The antibody covers a mixed surface on the GrdX protein from Peptoniphilaceae. A helix presents charged and nonpolar side chains side by side, neighbouring strands add a hydrophobic patch, and loops carrying acidic and basic residues lie around them.

Target sequence: MEKDIVIVTNNSYVINEYDNTINIDGEYLDVLYKVRDLTHLGYSLVTHPLAASIRMFYSPVRSVVMRKGFSERSIEIIENSIEKYINTMGVRKPDYRNGEDYCTLDAVLLKEGIEN

Starting antibody Fv, VH and VL: VH: QVQLVQSGAEVKKPGASVKVSCKASGYTDTNLFINWVRQATGQGLEWMGWMHLSSGKTGYAQKFQGRVTMTRNTSISTAYMELSSLRSEDTAVYYCARYVFKEKGKGFTEDIVWGQGTTVTVSS VL: QSVLTQPPSVSAAPGQKVTISCSGSSSKFAYYYVYWYQQLPGTAPKLLIYSNNQRPSGIPDRFSGSKSGTSATLGITGLQTGDEADYYCGTHDYSHGLTYVFGGGTKLTVL

Modelled complex:
């Protein structure tokens, strides 16, 4: 993992596996908020902020890969992602009961996204 | 280690312009933003705008729209802020600032690097 | 006129604790990360807290941050005379594109 690539994550499995993490103490939505801040600080998205399925919105964890490089499209993507997450989840809570399974799945999907 | 070194103090008359420089030394990554912030004596911090060094794109605070111009020369890792039509209330210290990531064994912490400040005095 | 409101001043004795509030005028502030800055007399500002509650390297853990709804708080425990400074909150203002705002600042006096 090079210095230009960072992983924004609240997943302890990812934090323990990788050296280039930005560690979020919080929920899925807090990860998205940090990603948004970084798009305004000159980072662009490598992976999508939202998981591919709405069932994964119930995951208590999320990992998002970013790289140096300003991108207006990344700003649009993260802003739309935050709205979609909020509108989809409403007052619903993450599925903490299955948290270890979500941590494992998030880490697997992250590795596949990095490796292409 | 990134340092931001600003140009020296300026004394200007009302109606003139001032151009402050901010040179990055050490690591010269141009894919991030330089921000400009000013502070009049005894007053709070006031954000003026940002510039993305690589692309030259800018965003200005509404208060300074039409009077501020931010430019750069990427070959010498230098950003510039020019403020025109100066008034006495533009008397302030002007800072450049840049967001950075610092390694901490495993992972990163975040910080902001500030220039030393440039005093601009506008007086008749 | 700031969209982030801080008390103009606070004071406490050495060894005590103090909190400094930062309130957003927009309900959207609930979705923004808050940054805190310390400015000692005659110096450039220094980042104390990023992303609501994280500390840069070298910032002691007696400085803490929290956020609830549209209100953020900087906490300082074990006050020292060297903590006498101006403190600013700041945030990215996503309602106006790529912009940033500072609070009006709070002067901390250690008595």
């Amino acid at each position: 993992m090079e210095k230009d690539i960072v992983i924004v994550t609240n997943n302890s499995y990812v934090i323990n596996e990788y050296d280039n993490t930005i560690n979020i103490d919080g929920e899925y939505l807090d990860v998205l908020y940090k990603v948004r801040d970084l798009t305004h600080l000159g980072y662009s998205l490598v992976t999508h902020p939202l998981a591919a399925s709405i069932r994964m919105f119930y995951s208590p964890v999320r990992s998002v890969v970013m790289r140096k490089g300003f991108s207006e499209r990344s700003i649009e993507i993260i802003e739309n992602s935050i709205e979609k997450y909020i509108n989809t989840m409403g007052v619903r809570k993450p599925d903490y009961r299955n948290g270890e399974d979500y941590c494992t799945l998030d880490a697997v999907l992250l590795k596949e996204g990095i490796e292409n | 280690q990134v340092q931001l070194v600003q140009s020296g103090a300026e004394v200007k008359k009302p109606g003139a312009s001032v151009k402050v420089s901010c040179k990055a030394s050490g690591y010269t990554d141009t894919n991030l933003f330089i921000n400009w912030v000013r502070q009049a004596t005894g007053q709070g911090l006031e954000w003026m705008g940002w510039m993305h060094l690589s692309s030259g794109k800018t965003g200005y605070a509404q208060k300074f729209q039409g009077r501020v111009t931010m430019t750069r020369n990427t070959s010498i890792s230098t950003a510039y802020m020019e403020l025109s039509s100066l008034r006495s209330e533009d008397t302030a210290v002007y800072y450049c600032a840049r967001y950075v990531f610092k390694e901490k064994g495993k992972g990163f912490t975040e910080d902001i690097v500030w220039g030393q400040g440039t005093t601009v005095t506008v007086s008749s | 006129q700031s969209v982030l409101t801080q008390p103009p001043s606070v004071s406490a004795a050495p060894g005590q604790k103090v909190t400094i509030s930062c309130s957003g005028s927009s309900s959207k502030f609930a979705y923004y990360y808050v940054y805190w800055y310390q400015q000692l007399p005659g110096t450039a500002p220094k980042l104390l807290i990023y992303s609501n509650n994280q500390r840069p390297s070298g910032i002691p853990d007696r400085f803490s941050g929290s956020k609830s709804g549209t209100s953020a708080t900087l906490g300082i425990t074990g006050l020292q005379t060297g903590d006498e400074a101006d403190y600013y909150c700041g945030t990215h203002d996503y309602s106006h594109g790529l912009t940033y705002v500072f609070g009006g600042g709070t002067k901390l006096t250690v008595l």

All structures and binding changes here are computed by a model, not measured. Numbering runs sequentially along each chain rather than following an antibody scheme, and binder residues are marked VH or VL.

## Round 1: VL Tyr33→Arg

In CDR-L1, VL Tyr33 lies against the target's helical Tyr33 and Lys34 and hydrogen-bonds to the backbone of target Asp30. True or false: replacing it with arginine changes binding very little?

Prediction: False. Binding deteriorates, and the starting design stays.

The model cannot place the arginine reliably, so any explanation is tentative. Losing the ring probably costs packing, and a positive charge may be unwelcome beside target Lys34.

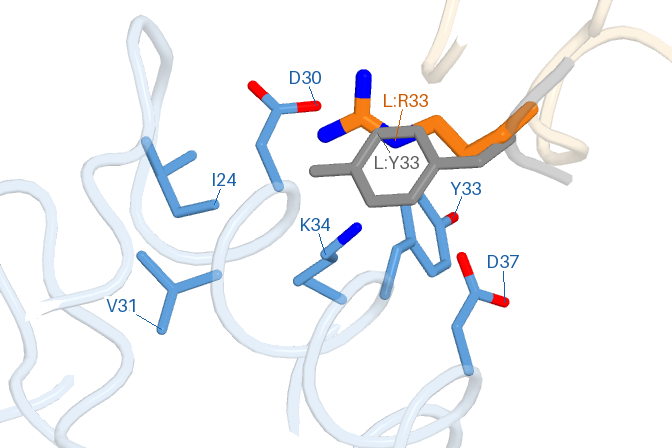
VL Tyr33→Arg, with the old side chain gray, the new one orange, and target residues including Asp30, Tyr33 and Lys34 blue. Dashes in these pictures mark polar contacts in a single prediction; the discussion ignores those that don't recur across predictions.

## Round 2: VL Tyr31→Ser

Nearby, VL Tyr31 touches target Tyr33, while its backbone hydrogen-bonds to target Arg36. Does serine here improve binding?

Prediction: Yes, a large improvement, and the mutation is kept.

Serine preserves both contacts and adds its own hydrogen bond to target Arg36. A small residue may simply fit against this helix more comfortably than a bulky ring.

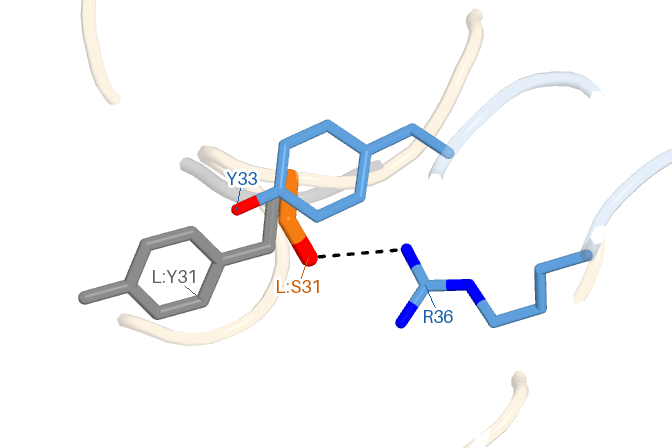
VL Tyr31→Ser beside target Tyr33 and Arg36.

## Round 3: VL His92→Phe

VL His92, in CDR-L3, rests against target His40 and Leu41. How does phenylalanine stack up against the best design so far?

Prediction: Far ahead of it, so the mutation carries forward.

The new ring contacts target Asp37 and Leu41, and VL Tyr94 picks up a hydrogen bond to the backbone of that aspartate. A nonpolar ring is likely a better partner for the leucine than polar histidine, which is costly to bury.

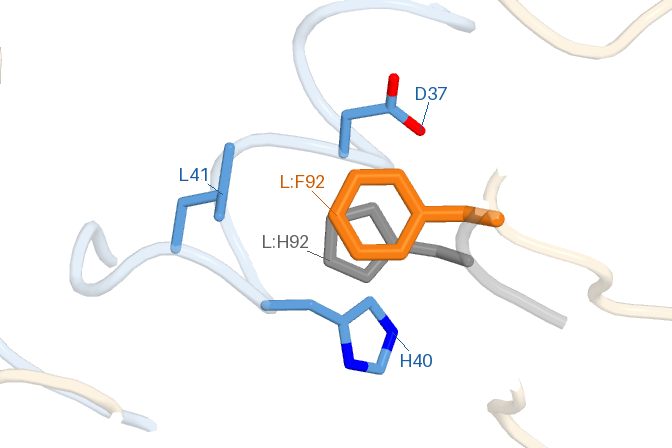
VL His92→Phe with target Asp37, His40 and Leu41.

## Round 4: VH Phe108→Leu

In CDR-H3, VH Phe108 touches target Val6 and Asn20 and pairs backbone to backbone with target Thr21. Does leucine strengthen or weaken the complex?

Prediction: It strengthens the complex and joins the design.

Leucine retains those interactions and also reaches target Ile22. Its branched shape may settle into the hydrophobic strand surface more easily than phenylalanine does.

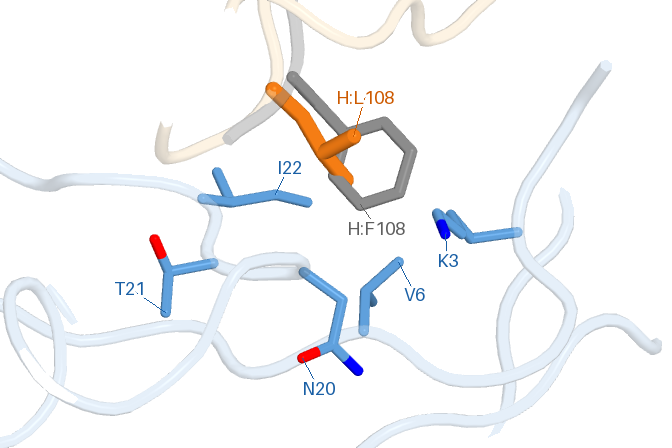
VH Phe108→Leu among target Val6, Asn20, Thr21 and Ile22.

## Round 5: VH Phe33→Asn

VH Phe33, in CDR-H1, meets target His40, Gly42 and Phe70. Is the asparagine variant better, worse or the same at binding?

Prediction: About the same, so phenylalanine stays.

Asparagine hydrogen-bonds to the backbone of target His40 and touches target Leu41. These gains seem to offset the lost ring contacts.

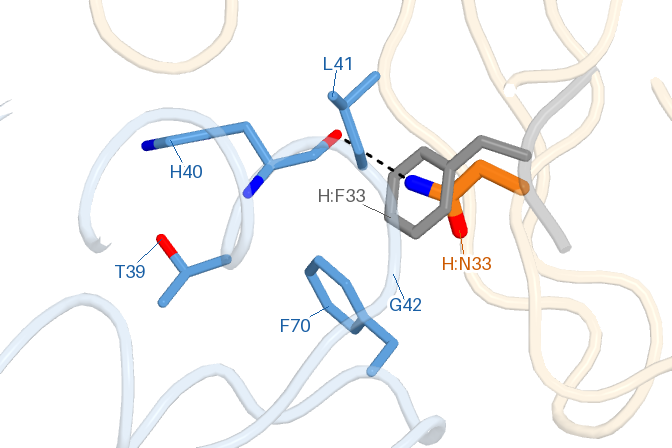
VH Phe33→Asn near target His40, Leu41, Gly42 and Phe70.

## Round 6: VH Glu103→Lys

VH Glu103, in CDR-H3, forms a salt bridge with target Lys3. Would reversing its charge with lysine make a stronger or weaker binder?

Prediction: Neither. Binding is comparable, and the mutation is set aside.

The lysine bridges to target Asp19 instead, while VH Lys106 and VH Gly107 lose their bonds to that residue. The loop appears to swap partners without profit.

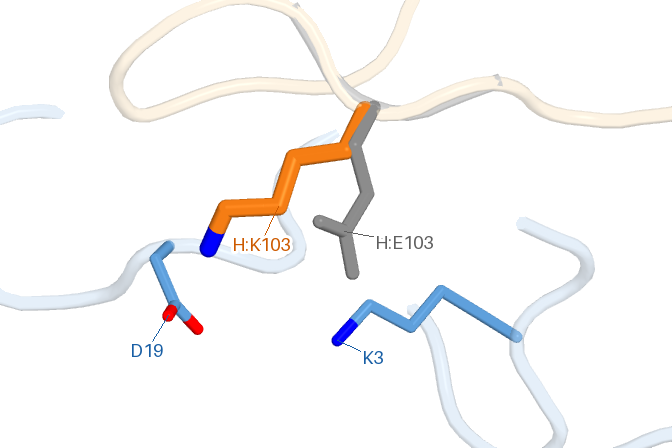
VH Glu103→Lys with target Lys3 and Asp19.

## Round 7: Mutations in both chains

This round combines VH Phe33→Asn, VH Phe101→Leu, VL Ser31→Thr and VL Leu98→Ala. Beforehand, VH Phe33 touches target His40, Gly42 and Phe70, and VH Phe101 in CDR-H3 sits against target Ile22, Leu38 and Tyr43. VL Ser31 contacts target Tyr33 and, through its backbone, target Arg36, while VL Leu98 in CDR-L3 leans on target His40. True or false: together, these mutations change binding very little?

Prediction: False. Binding improves, and all four are kept.

VH Asn33 again bonds to the backbone of target His40. VH Leu101 contacts target Val6, Ile22 and Tyr43, and nearby VH Tyr99 now reaches target Leu38 and Tyr43. VL Thr31 keeps target Tyr33 but loses the Arg36 bond, and VL Ala98 still touches target His40.

Trimming bulky side chains may let the surfaces settle together. No single mutation can take the credit, and the only one tried alone, VH Phe33→Asn, makes little difference by itself.

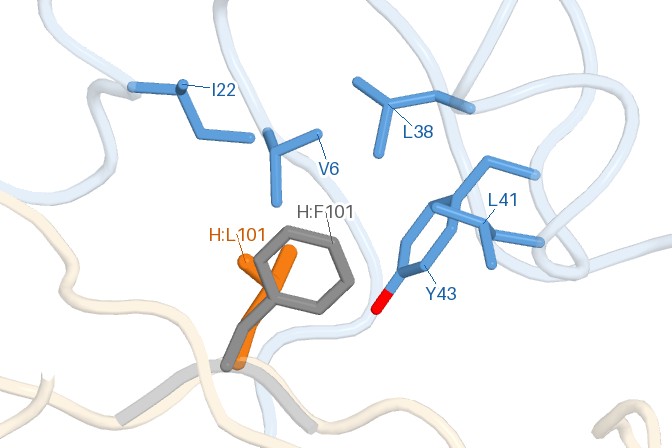
VH Phe101→Leu among target Val6, Ile22, Leu38 and Tyr43.

## Round 8: VH Leu101→Trp

VH Leu101 now occupies the patch formed by target Val6, Ile22 and Tyr43. Does tryptophan represent an improvement?

Prediction: No, binding is neither better nor worse. Leucine remains.

Tryptophan keeps target Val6 and Tyr43 but trades Ile22 for Glu2, which loses its salt bridge to VH Arg98. The extra bulk seems to be accommodated without improving the fit.

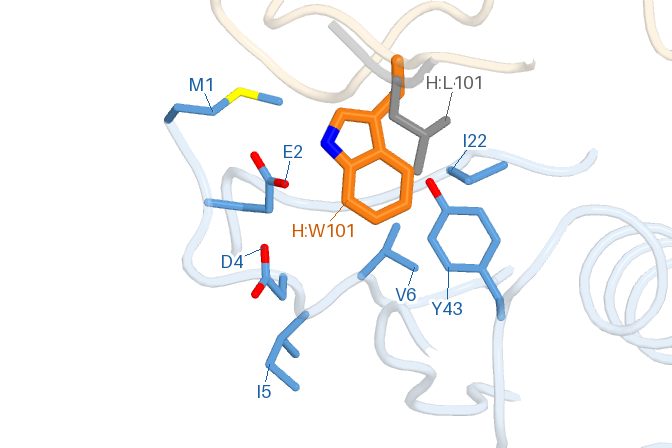
VH Leu101→Trp with target Glu2, Val6, Ile22 and Tyr43.

## Round 9: VH Gly107→Arg

VH Gly107, in CDR-H3, shares a backbone hydrogen bond with target Asp19. How does arginine compare with the best design so far?

Prediction: Roughly level, and glycine is retained.

Arginine finds no lasting partner, and VH Lys106 lets go of target Asn16. New CDR-H1 contacts with target Gly42, Lys68 and Gly69 may compensate.

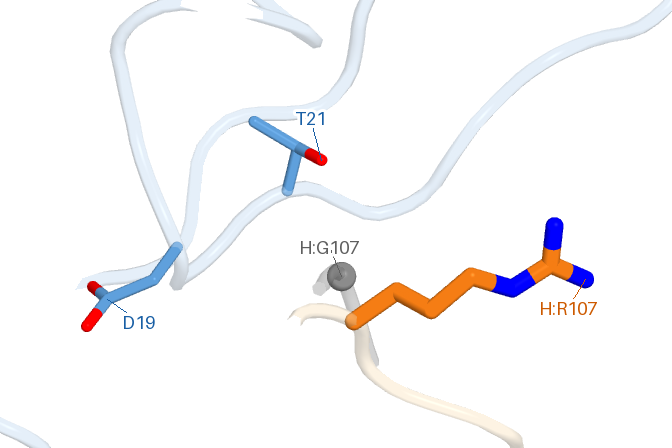
VH Gly107→Arg beside target Asp19 and Thr21.

## Round 10: VH Leu108→Tyr

VH Leu108 touches target Lys3, Val6, Asn20, Thr21 and Ile22. Does tyrosine strengthen or weaken the complex?

Prediction: It does neither, so leucine stays.

Tyrosine holds all of these but Lys3, along with the backbone bond to target Thr21. A ring is therefore tolerated here. What may matter is reaching target Ile22, as leucine and tyrosine do and the earlier phenylalanine does not.

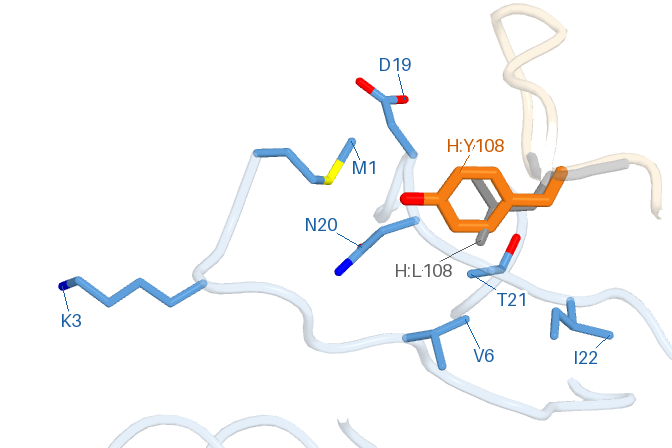
VH Leu108→Tyr among target Lys3, Val6, Asn20, Thr21 and Ile22.

## Round 11: VL Tyr33→Phe

VL Tyr33 still lies against target Tyr33 and Lys34, hydrogen-bonded to the backbone of target Asp30. Is phenylalanine, which lacks the hydroxyl, better, worse or the same?

Prediction: Essentially the same, and the mutation is not adopted.

The hydrogen bond disappears, but the ring touches all three target residues, and other VL residues gain hydrogen bonds. Taken with round 1, this suggests that the ring matters more than its hydroxyl.

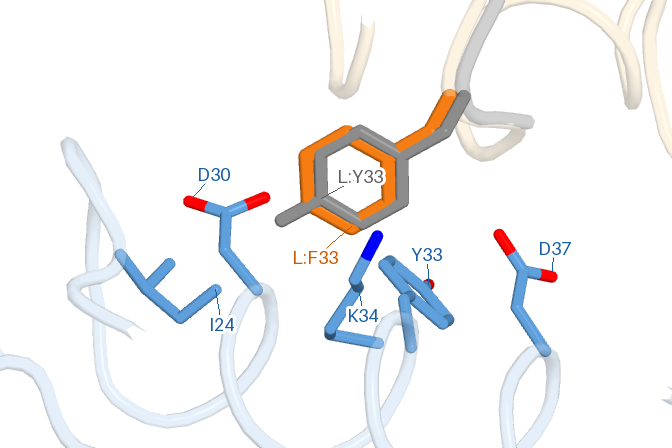
VL Tyr33→Phe against target Asp30, Tyr33 and Lys34.

## Round 12: VH Arg98→Ile

At the base of CDR-H3, VH Arg98 forms a salt bridge with target Glu2 but also sits near the positive target Lys68. Would isoleucine give a stronger or weaker binder?

Prediction: Neither; it is comparable to before. Arginine remains.

Isoleucine makes no persistent contact with the target. Removing an attraction and a repulsion together plausibly leaves the balance unchanged.

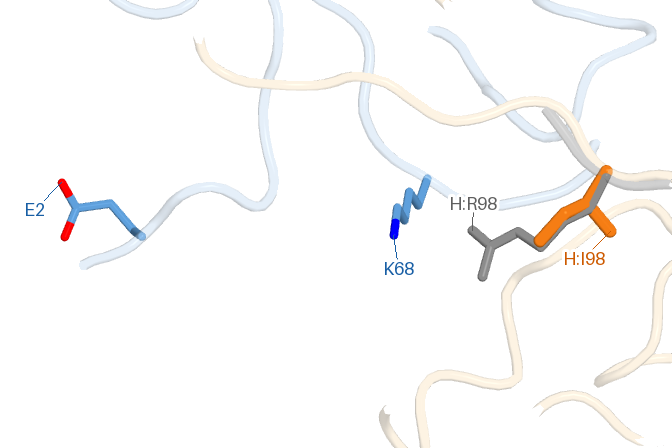
VH Arg98→Ile with target Glu2 and Lys68.

## Round 13: Mutations in CDR-H3 and CDR-L2

Here VH Glu103→Lys, VH Leu108→Tyr, VH Thr109→Gln and VL Gln54→Lys come together. VH Glu103 pairs with target Lys3, and VH Leu108 covers the patch around target Val6 and Ile22. VH Thr109 has no stable target contact, and VL Gln54 only grazes target Asp25. True or false: this set changes binding very little?

Prediction: True, and none of the four carries forward.

VH Lys103 forms a salt bridge with target Asp19, as does VL Lys54 with target Asp25. VH Tyr108 keeps most of leucine's contacts, and VH Gln109 stays unengaged. Meanwhile, VH Arg98 and VH Lys106 lose their salt bridges, which may cancel the gains.

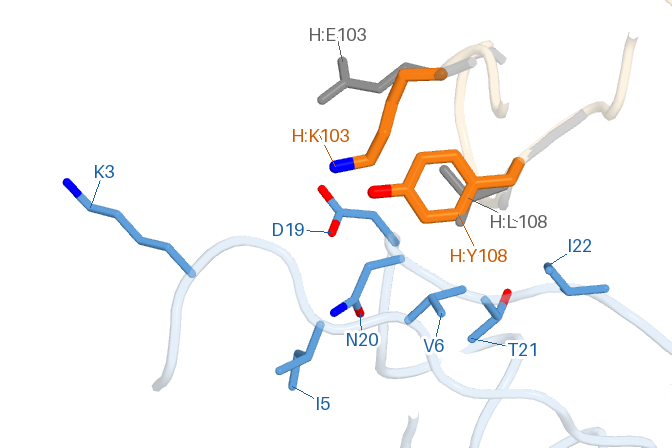
VH Leu108→Tyr and VH Glu103→Lys with target Lys3, Val6, Asp19 and Ile22.

## Round 14: VL Ala98→Gln

VL Ala98 touches target His40. Does the longer, polar glutamine improve binding?

Prediction: No, it is neither better nor worse, and alanine stays.

Glutamine contacts the same histidine and finds no new partner, so its added length seems to offer little.

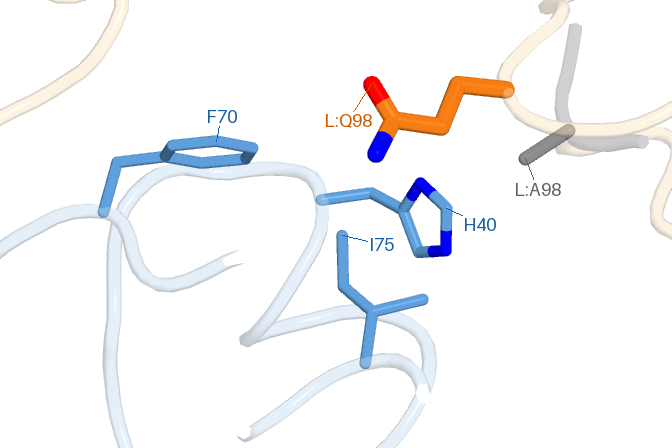
VL Ala98→Gln near target His40, Phe70 and Ile75.

## What the predictions favor

The best design overall is the round 7 variant, predicted to bind far better than the start. It differs by VH Phe33→Asn, Phe101→Leu and Phe108→Leu, and by VL Tyr31→Thr, His92→Phe and Leu98→Ala.

Final sequence: VH: QVQLVQSGAEVKKPGASVKVSCKASGYTDTNLNINWVRQATGQGLEWMGWMHLSSGKTGYAQKFQGRVTMTRNTSISTAYMELSSLRSEDTAVYYCARYVLKEKGKGLTEDIVWGQGTTVTVSS VL: QSVLTQPPSVSAAPGQKVTISCSGSSSKFATYYVYWYQQLPGTAPKLLIYSNNQRPSGIPDRFSGSKSGTSATLGITGLQTGDEADYYCGTFDYSHGATYVFGGGTKLTVL

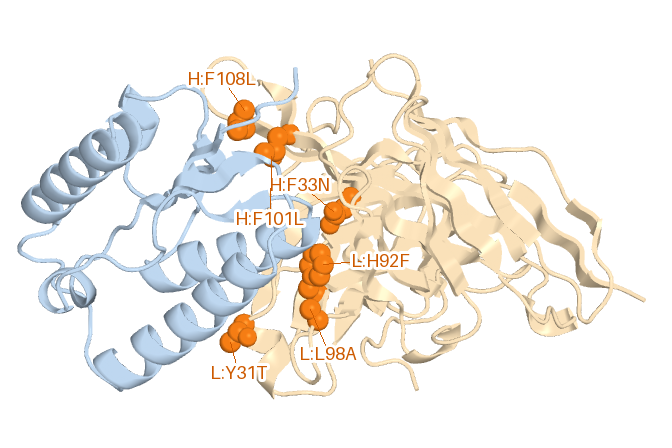
The final complex, with the target pale blue, the binder pale orange and side chains that differ from the start as orange spheres.

Along the target helix, the predictions favor a small residue at VL 31, an aromatic ring at VL 33 and a nonpolar ring at VL 92 against target Leu41. VL Tyr35 and VL Tyr94 hydrogen-bond to target Asp37, and VH Glu110 pairs with target Lys34, though no round tests these positions.

On the strands, they favor hydrophobic side chains at VH 101 and VH 108 that together cover target Val6, Ile22 and Tyr43, with the backbone pairing to target Thr21 intact. Leucine is enough at both.

The choices to avoid are arginine at VL 33, tyrosine at VL 31, histidine at VL 92 and, less strongly, phenylalanine at VH 108. Adding bulk or rearranging the surrounding salt bridges brings no predicted gain. In these models, the target responds most to well-sized side chains against its helix and hydrophobic strand patch.